Student: The target is the phenol hydroxylase P5 protein from Mycobacteriaceae: MLADKHSITVEPSGIELEVHDGETIMGAALRAGYRWPSLCGGDGTCSICWVEVLSGGRRLSEAGPAERDTLELVPALVRRTRVVRLACQARVQGDVRVRKTGVKPRTSGVSEAPD

The starting minibinder is: SMEALLRNPRFLRRLRRRLIRLFREIMRARGEEVDEDAVREQQELLEYATGRQNMRHLMILEKELRKARAAARAAANQ

Predicted structure:
């Protein structure tokens, strides 16, 4: 009953992320040590973090007006043929499968410097 | 006119290149290493975008760059 953890499967990488209820897709990835393409720092004002939802879209929080407006930056061809959300805004309320390239473990190599 | 420019292929190519430059500049202004895989993904996506979408994107990225630079200046003054 208190199992509030959900999982995100990220294709094509195969990354599996643990998510607490209410955490955004991108938030879970960043917490787990992955990088997620984004330029607005999670403000939902640029579309770079957009993600295709392969399954579980009804288990994401409803997109608000601001997210829907920003999603207009995603080309119409993509929006017409795929279910798209902003990973920095969509809160996870159950297991989901998504597609996004560029989600990778944060490199700890050559110059791991704290910021 | 802006409408005529948005139908001009040379202008649209220059606009896409400027967007990619802004993408890099924002990462650098934040002190982040430029993620070249993310740049390539964005380059491919921009080929599907209309000129109007790209002009709106330009305005947003220019604002984000100003924010990143202001944050960097604030951190440097501490």
């Amino acid at each position: 009953m208190l199992a509030d953890k959900h999982s995100i499967t990220v294709e094509p990488s195969g990354i599996e992320l643990e998510v607490h209820d209410g955490e955004t897709i991108m938030g879970a990835a960043l917490r787990a040590g992955y990088r997620w393409p984004s330029l607005c720092g999670g403000d939902g004002t640029c579309s770079i973090c957009w993600v295709e939802v392969l399954s579980g879209g009804r288990r994401l929080s409803e997109a608000g007006p601001a997210e829907r407006d920003t999603l207009e930056l995603v080309p119409a061809l993509v929006r017409r043929t795929r279910v798209v959300r902003l990973a920095c805004q969509a809160r996870v309320q159950g297991d989901v499968r998504v597609r996004k390239t560029g989600v990778k473990p944060r490199t700890s190599g050559v110059s791991e410097a704290p910021d | 006119s802006m409408e005529a420019l948005l139908r001009n292929p040379r202008f649209l190519r220059r606009l896409r290149r400027r967007l990619i430059r802004l993408f890099r500049e924002i990462m650098r202004a934040r002190g982040e290493e430029v993620d070249e895989d993310a740049v390539r993904e964005q380059q491919e996506l921009l080929e599907y975008a209309t000129g109007r979408q790209n002009m709106r994107h330009l305005m947003i990225l220019e604002k984000e760059l100003r924010k990143a630079r202001a944050a960097a200046r604030a951190a440097a003054n501490q």

How does it sit?

Tutor: Every structure and outcome here is computed, with nothing measured in a laboratory. The binder's second helix gathers Phe23, Ile26 and Arg30 around the target's Leu39. Its third pairs Glu41 with target Lys100 and rests Leu45 against target Trp50 and Pro75. Its fourth runs past the target's Asp69 and Leu73 to the loop holding Cys40 and Asp43.

Student: What does histidine in place of Arg56 do, on the binder's fourth helix?

Tutor: That mutant is a poorer predicted binder. Arginine makes a salt bridge and a backbone hydrogen bond with target Asp69 and leans on target Leu73. The mutant cannot be placed reliably, but histidine, shorter and mostly uncharged, probably cannot sustain that pairing. The start remains the current lead.

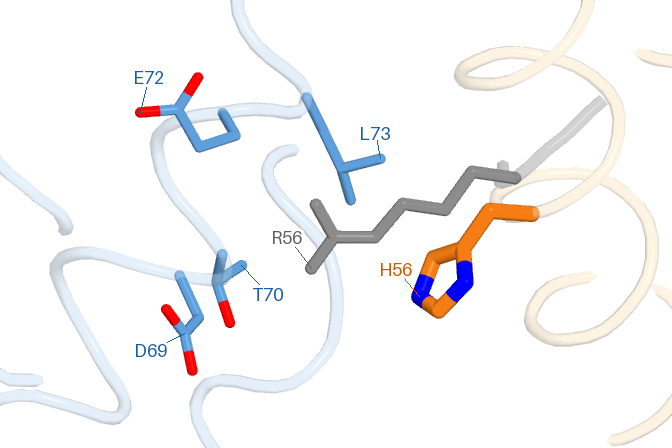
Histidine (orange) in place of Arg56 (gray), with target Asp69 and Leu73 (blue). Dashes in these pictures mark polar contacts in a single prediction; the discussion ignores those that don't recur across predictions.

Student: And tryptophan in place of Asp35, in the loop before the third helix?

Tutor: It is expected to be a stronger binder and becomes the current lead. Aspartate only grazes target Gly102, whereas tryptophan lies against the target's Arg35, Trp36 and Pro37. Nearby, binder Glu32 and Glu33 gain polar contacts with target Arg35, and binder Ala38 meets target Pro37. The benefit may come from seating this whole stretch more closely.

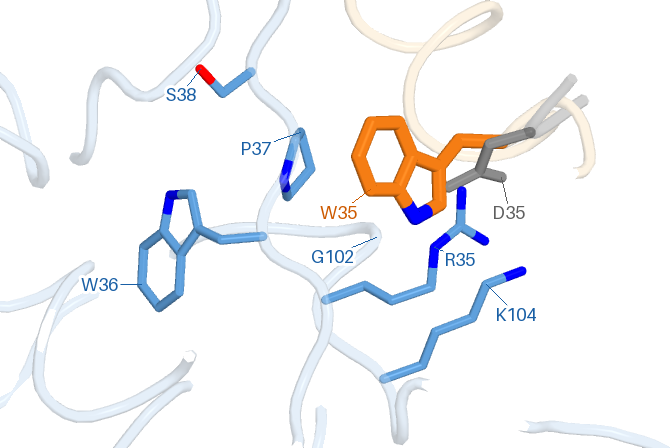
Tryptophan in place of Asp35, with target Arg35, Trp36, Pro37 and Gly102.

Student: What about serine in place of Gln53, on the fourth helix?

Tutor: Predicted binding is essentially unchanged, so the current lead keeps glutamine. Glutamine hydrogen-bonds to the backbone of target Glu72 and Val74, while serine hardly reaches the surface. Those bonds apparently contribute little.

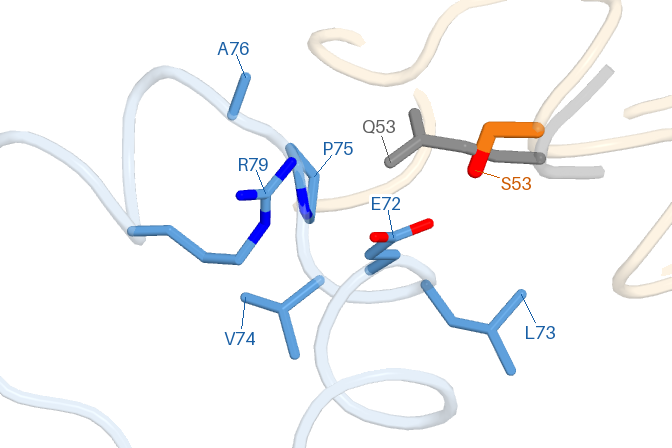
Serine in place of Gln53, with target Glu72, Leu73 and Val74.

Student: And phenylalanine in place of Gln53?

Tutor: This one is expected to be a much weaker binder, and its placement is uncertain. Since serine gives up the same hydrogen bonds harmlessly, the likelier problem is fitting a bulky ring against the target's backbone.

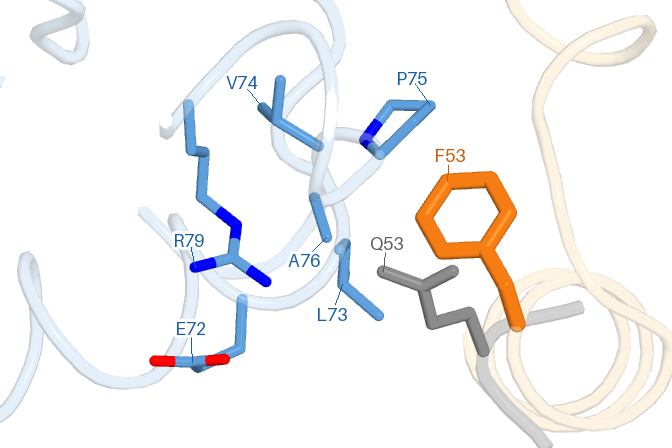
Phenylalanine in place of Gln53, with target Glu72, Val74 and Pro75.

Student: Further along that helix, how does isoleucine in place of Glu64 fare?

Tutor: It is a far poorer predicted binder. Glutamate rests against target Leu39 and Cys40, despite the like charge of target Asp43 nearby. Isoleucine removes that repulsion, yet no dependable arrangement emerges. Perhaps a branched, nonpolar side chain suits this partly polar loop badly.

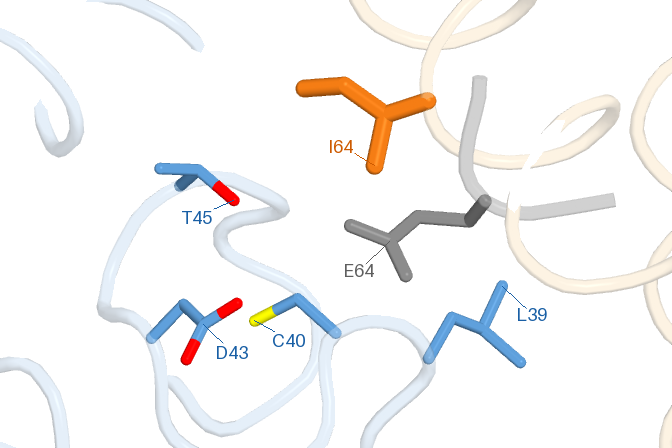
Isoleucine in place of Glu64, overlaid on the earlier pose, with target Leu39, Cys40 and Asp43.

Student: What happens with lysine in place of His57, on the same helix?

Tutor: The mutant is a better predicted binder and takes over as the current lead. Histidine touches target Leu73 and hydrogen-bonds to the backbone of target Cys46. Lysine keeps only the leucine contact, and binder Glu41 loses a hydrogen bond to target Thr101. These contacts do not explain the gain.

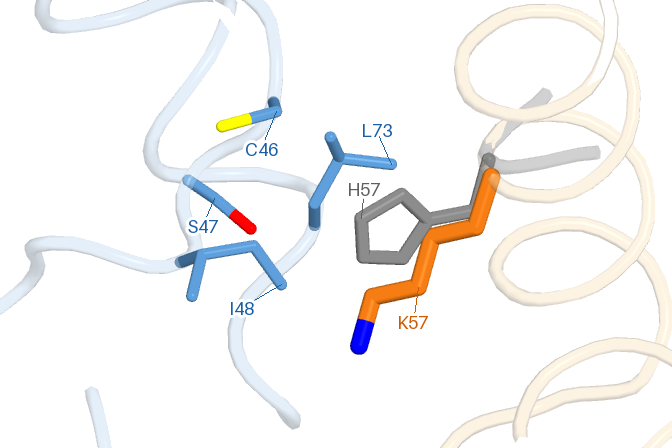
Lysine in place of His57, with target Cys46 and Leu73.

Student: Suppose we have methionine in place of both Ile26 and Leu61, on the second and fourth helices?

Tutor: Expect a much weaker binder. Both positions still touch target Leu39, but binder Met27 loses its contact there. Binder Glu32 also loses its salt bridge and Arg56 its backbone bond, although Asp37 gains a bridge to target Lys104. Flexible methionines may fit less snugly, but neither edit can be blamed alone.

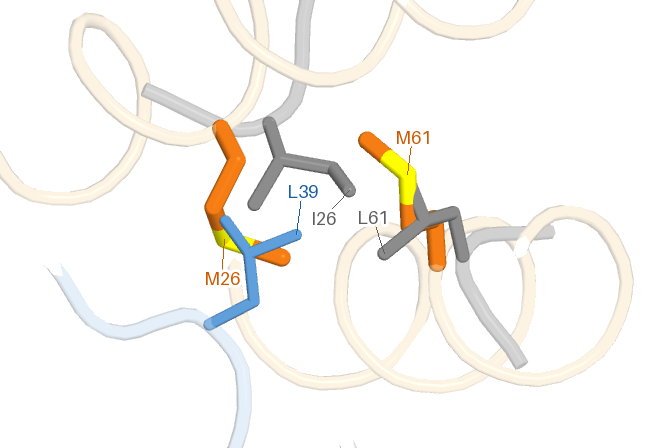
Methionine in place of Ile26 and Leu61, with target Leu39.

Student: How about tyrosine in place of Trp35, with valine in place of Tyr48 on the third helix?

Tutor: Together they give a poorer predicted binder. In the current lead, tryptophan also hydrogen-bonds to the backbone of target Gly102. Tyrosine keeps the target's Arg35 and Pro37 but loses that bond and target Trp36. Valine still touches target Pro75, as the larger ring does. Either edit could be responsible.

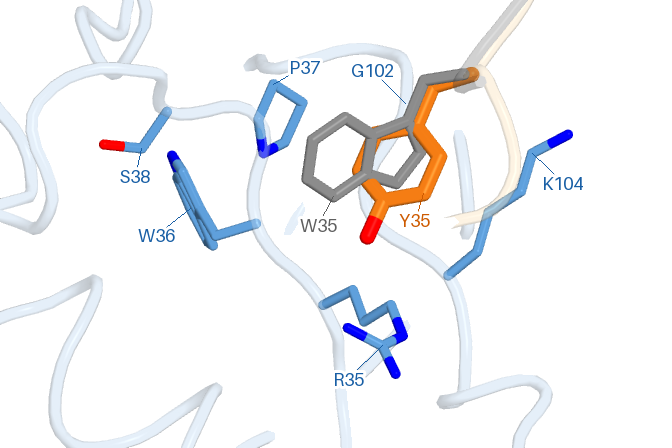
Tyrosine in place of Trp35, with target Arg35, Trp36, Pro37 and Gly102.

Student: And valine in place of Glu64?

Tutor: That is expected to be a far weaker binder. No trustworthy structure shows what replaces glutamate's contacts with target Leu39 and Cys40. Like isoleucine, valine is nonpolar and branches beside the backbone, so it may share the same difficulty.

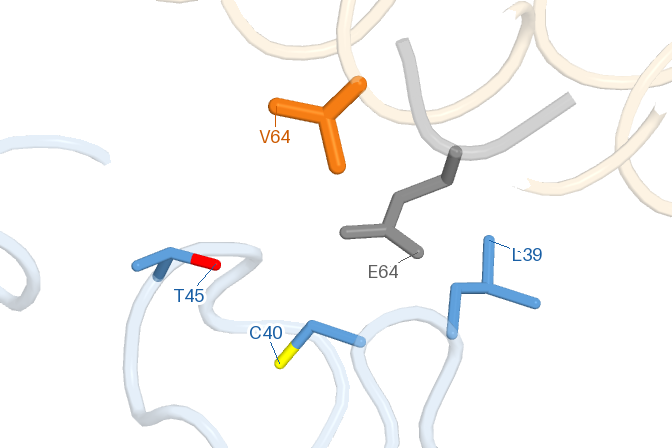
Valine in place of Glu64, overlaid on the earlier pose, with target Leu39, Cys40 and Thr45.

Student: On the third helix, what about aspartate in place of Glu41 plus phenylalanine in place of Leu45?

Tutor: The result is a much poorer predicted binder. The shorter acid trades a salt bridge with target Lys100 for a hydrogen bond to target Thr101. Phenylalanine retains leucine's partners, target Trp50 and Pro75, and adds target Val74. The lost bridge is a plausible cause, though the ring's bulk could also matter.

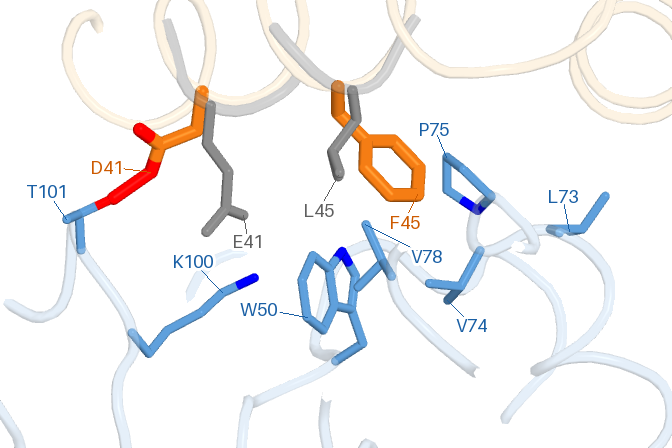
Aspartate in place of Glu41 and phenylalanine in place of Leu45, with target Trp50, Pro75, Lys100 and Thr101.

Student: What does tryptophan in place of Ile26 do?

Tutor: It is expected to make a much weaker binder. Tryptophan keeps isoleucine's contact with target Leu39 and adds target Ser38, but binder Met27 and Arg30 both lose that leucine, including arginine's backbone hydrogen bond. The large ring seems to crowd out its neighbours.

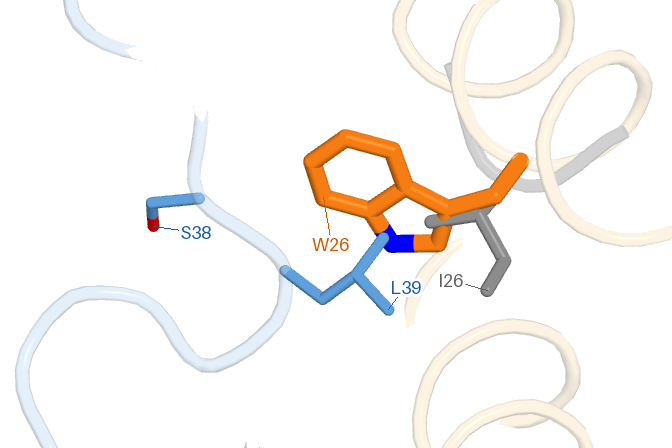
Tryptophan in place of Ile26, with target Ser38 and Leu39.

Student: And serine in place of Glu41?

Tutor: This is a far poorer predicted binder. The salt bridge to target Lys100 disappears, and serine merely brushes target Thr101. Binder Met27, Glu32 and Ile60 lose contacts too. As a single edit, it suggests that glutamate's reach and charge matter, consistent with the aspartate mutant.

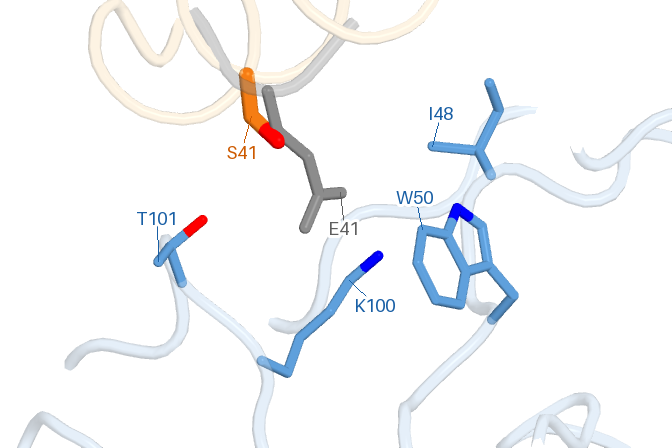
Serine in place of Glu41, with target Trp50, Lys100 and Thr101.

Student: How does valine in place of Leu45 compare?

Tutor: A weaker binder is expected. Both side chains touch target Trp50 and Pro75, so the partners are unchanged. Valine is shorter and less comfortable in a helix, and may cover this hydrophobic patch less well.

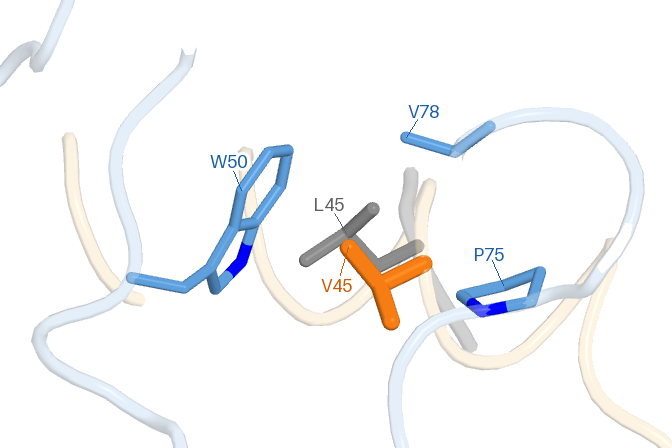
Valine in place of Leu45, with target Trp50, Pro75 and Val78.

Student: What about methionine in place of Phe23 on the second helix, with asparagine in place of Trp35?

Tutor: That mutant is a better predicted binder, and both edits enter the current lead. Methionine keeps target Leu39 but lets go of target Ile48. Asparagine gives up tryptophan's packing while preserving the backbone bond to target Gly102. Binder Glu32 loses its salt bridge, but binder Asp37 settles against target Thr101 and Lys104, bridging to the lysine. A large ring in the loop thus seems dispensable, though the two edits' contributions cannot be separated.

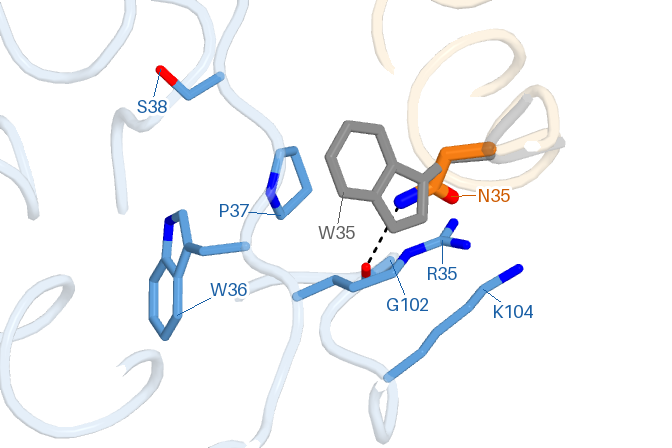
Asparagine in place of Trp35, with target Arg35, Pro37, Gly102 and Lys104.

Student: And arginine in place of Glu64?

Tutor: It is expected to be a weaker binder. Arginine leaves target Leu39 and Cys40 for the target's Thr45, Thr70 and Leu73, plus a salt bridge with target Asp69. The binder shifts, with its Asp37 losing some packing and its Glu41 a hydrogen bond to target Trp50. The new contacts apparently fail to repay that displacement.

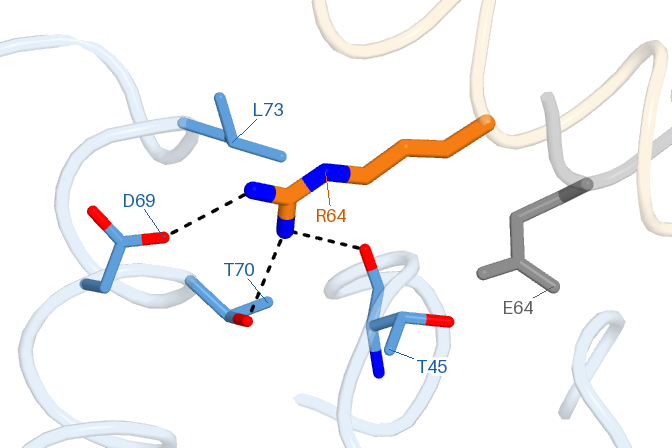
Arginine in place of Glu64, with the earlier binder overlaid on the new pose, beside target Thr45, Asp69, Thr70 and Leu73.

Student: What about glutamine in place of Glu64?

Tutor: It is a much poorer predicted binder. Although similar in size to glutamate, glutamine loses target Leu39 and only skims the target's Cys40, Thr45 and Cys46. The binder moves, and its Gln53 loses its backbone bonds. Branching or hydrophobicity therefore cannot explain every loss here. The negative charge may help set the pose, though the contacts do not show how.

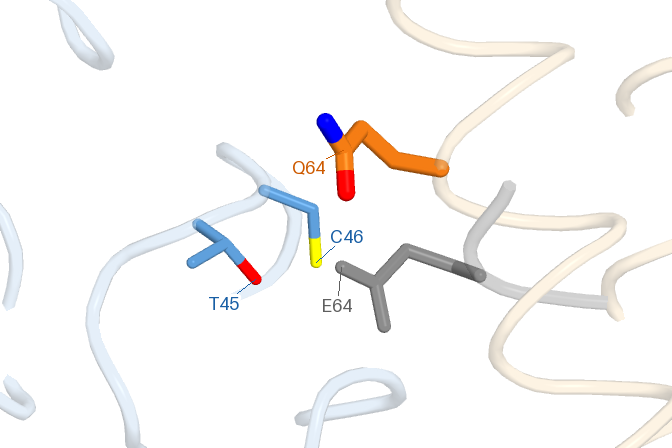
Glutamine in place of Glu64, with the earlier binder overlaid on the new pose, beside target Thr45 and Cys46.

Student: Which design comes out best overall?

Tutor: The one with methionine in place of Phe23, asparagine in place of Asp35 and lysine in place of His57. It is a far better predicted binder than the start, with a confidently modelled interface: SMEALLRNPRFLRRLRRRLIRLMREIMRARGEEVNEDAVREQQELLEYATGRQNMRKLMILEKELRKARAAARAAANQ

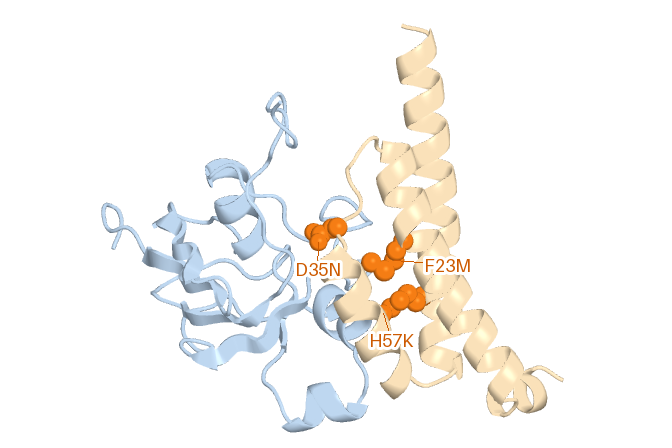
The final complex, with the target pale blue, the binder pale orange and side chains that differ from the start as orange spheres.

Student: So what does this target want from a binder?

Tutor: The predictions favor enclosing target Leu39 with medium-sized hydrophobic side chains, here binder Met23, Ile26, Met27 and Leu61, while binder Arg30 bonds to its backbone. They favor long charged side chains that reach their partners, binder Glu41 to target Lys100 and binder Arg56 to target Asp69. Binder Leu45 suits the target's Trp50 and Pro75. At binder position 35, a neutral residue able to hydrogen-bond to target Gly102 appears useful. Binder Lys57 and especially Glu64 are preferred for reasons the contacts leave open.

On the binder, they argue against bulky rings at 26 and 53, shorter side chains at 41, 45 and 56, and replacing Glu64 merely because a like charge sits nearby.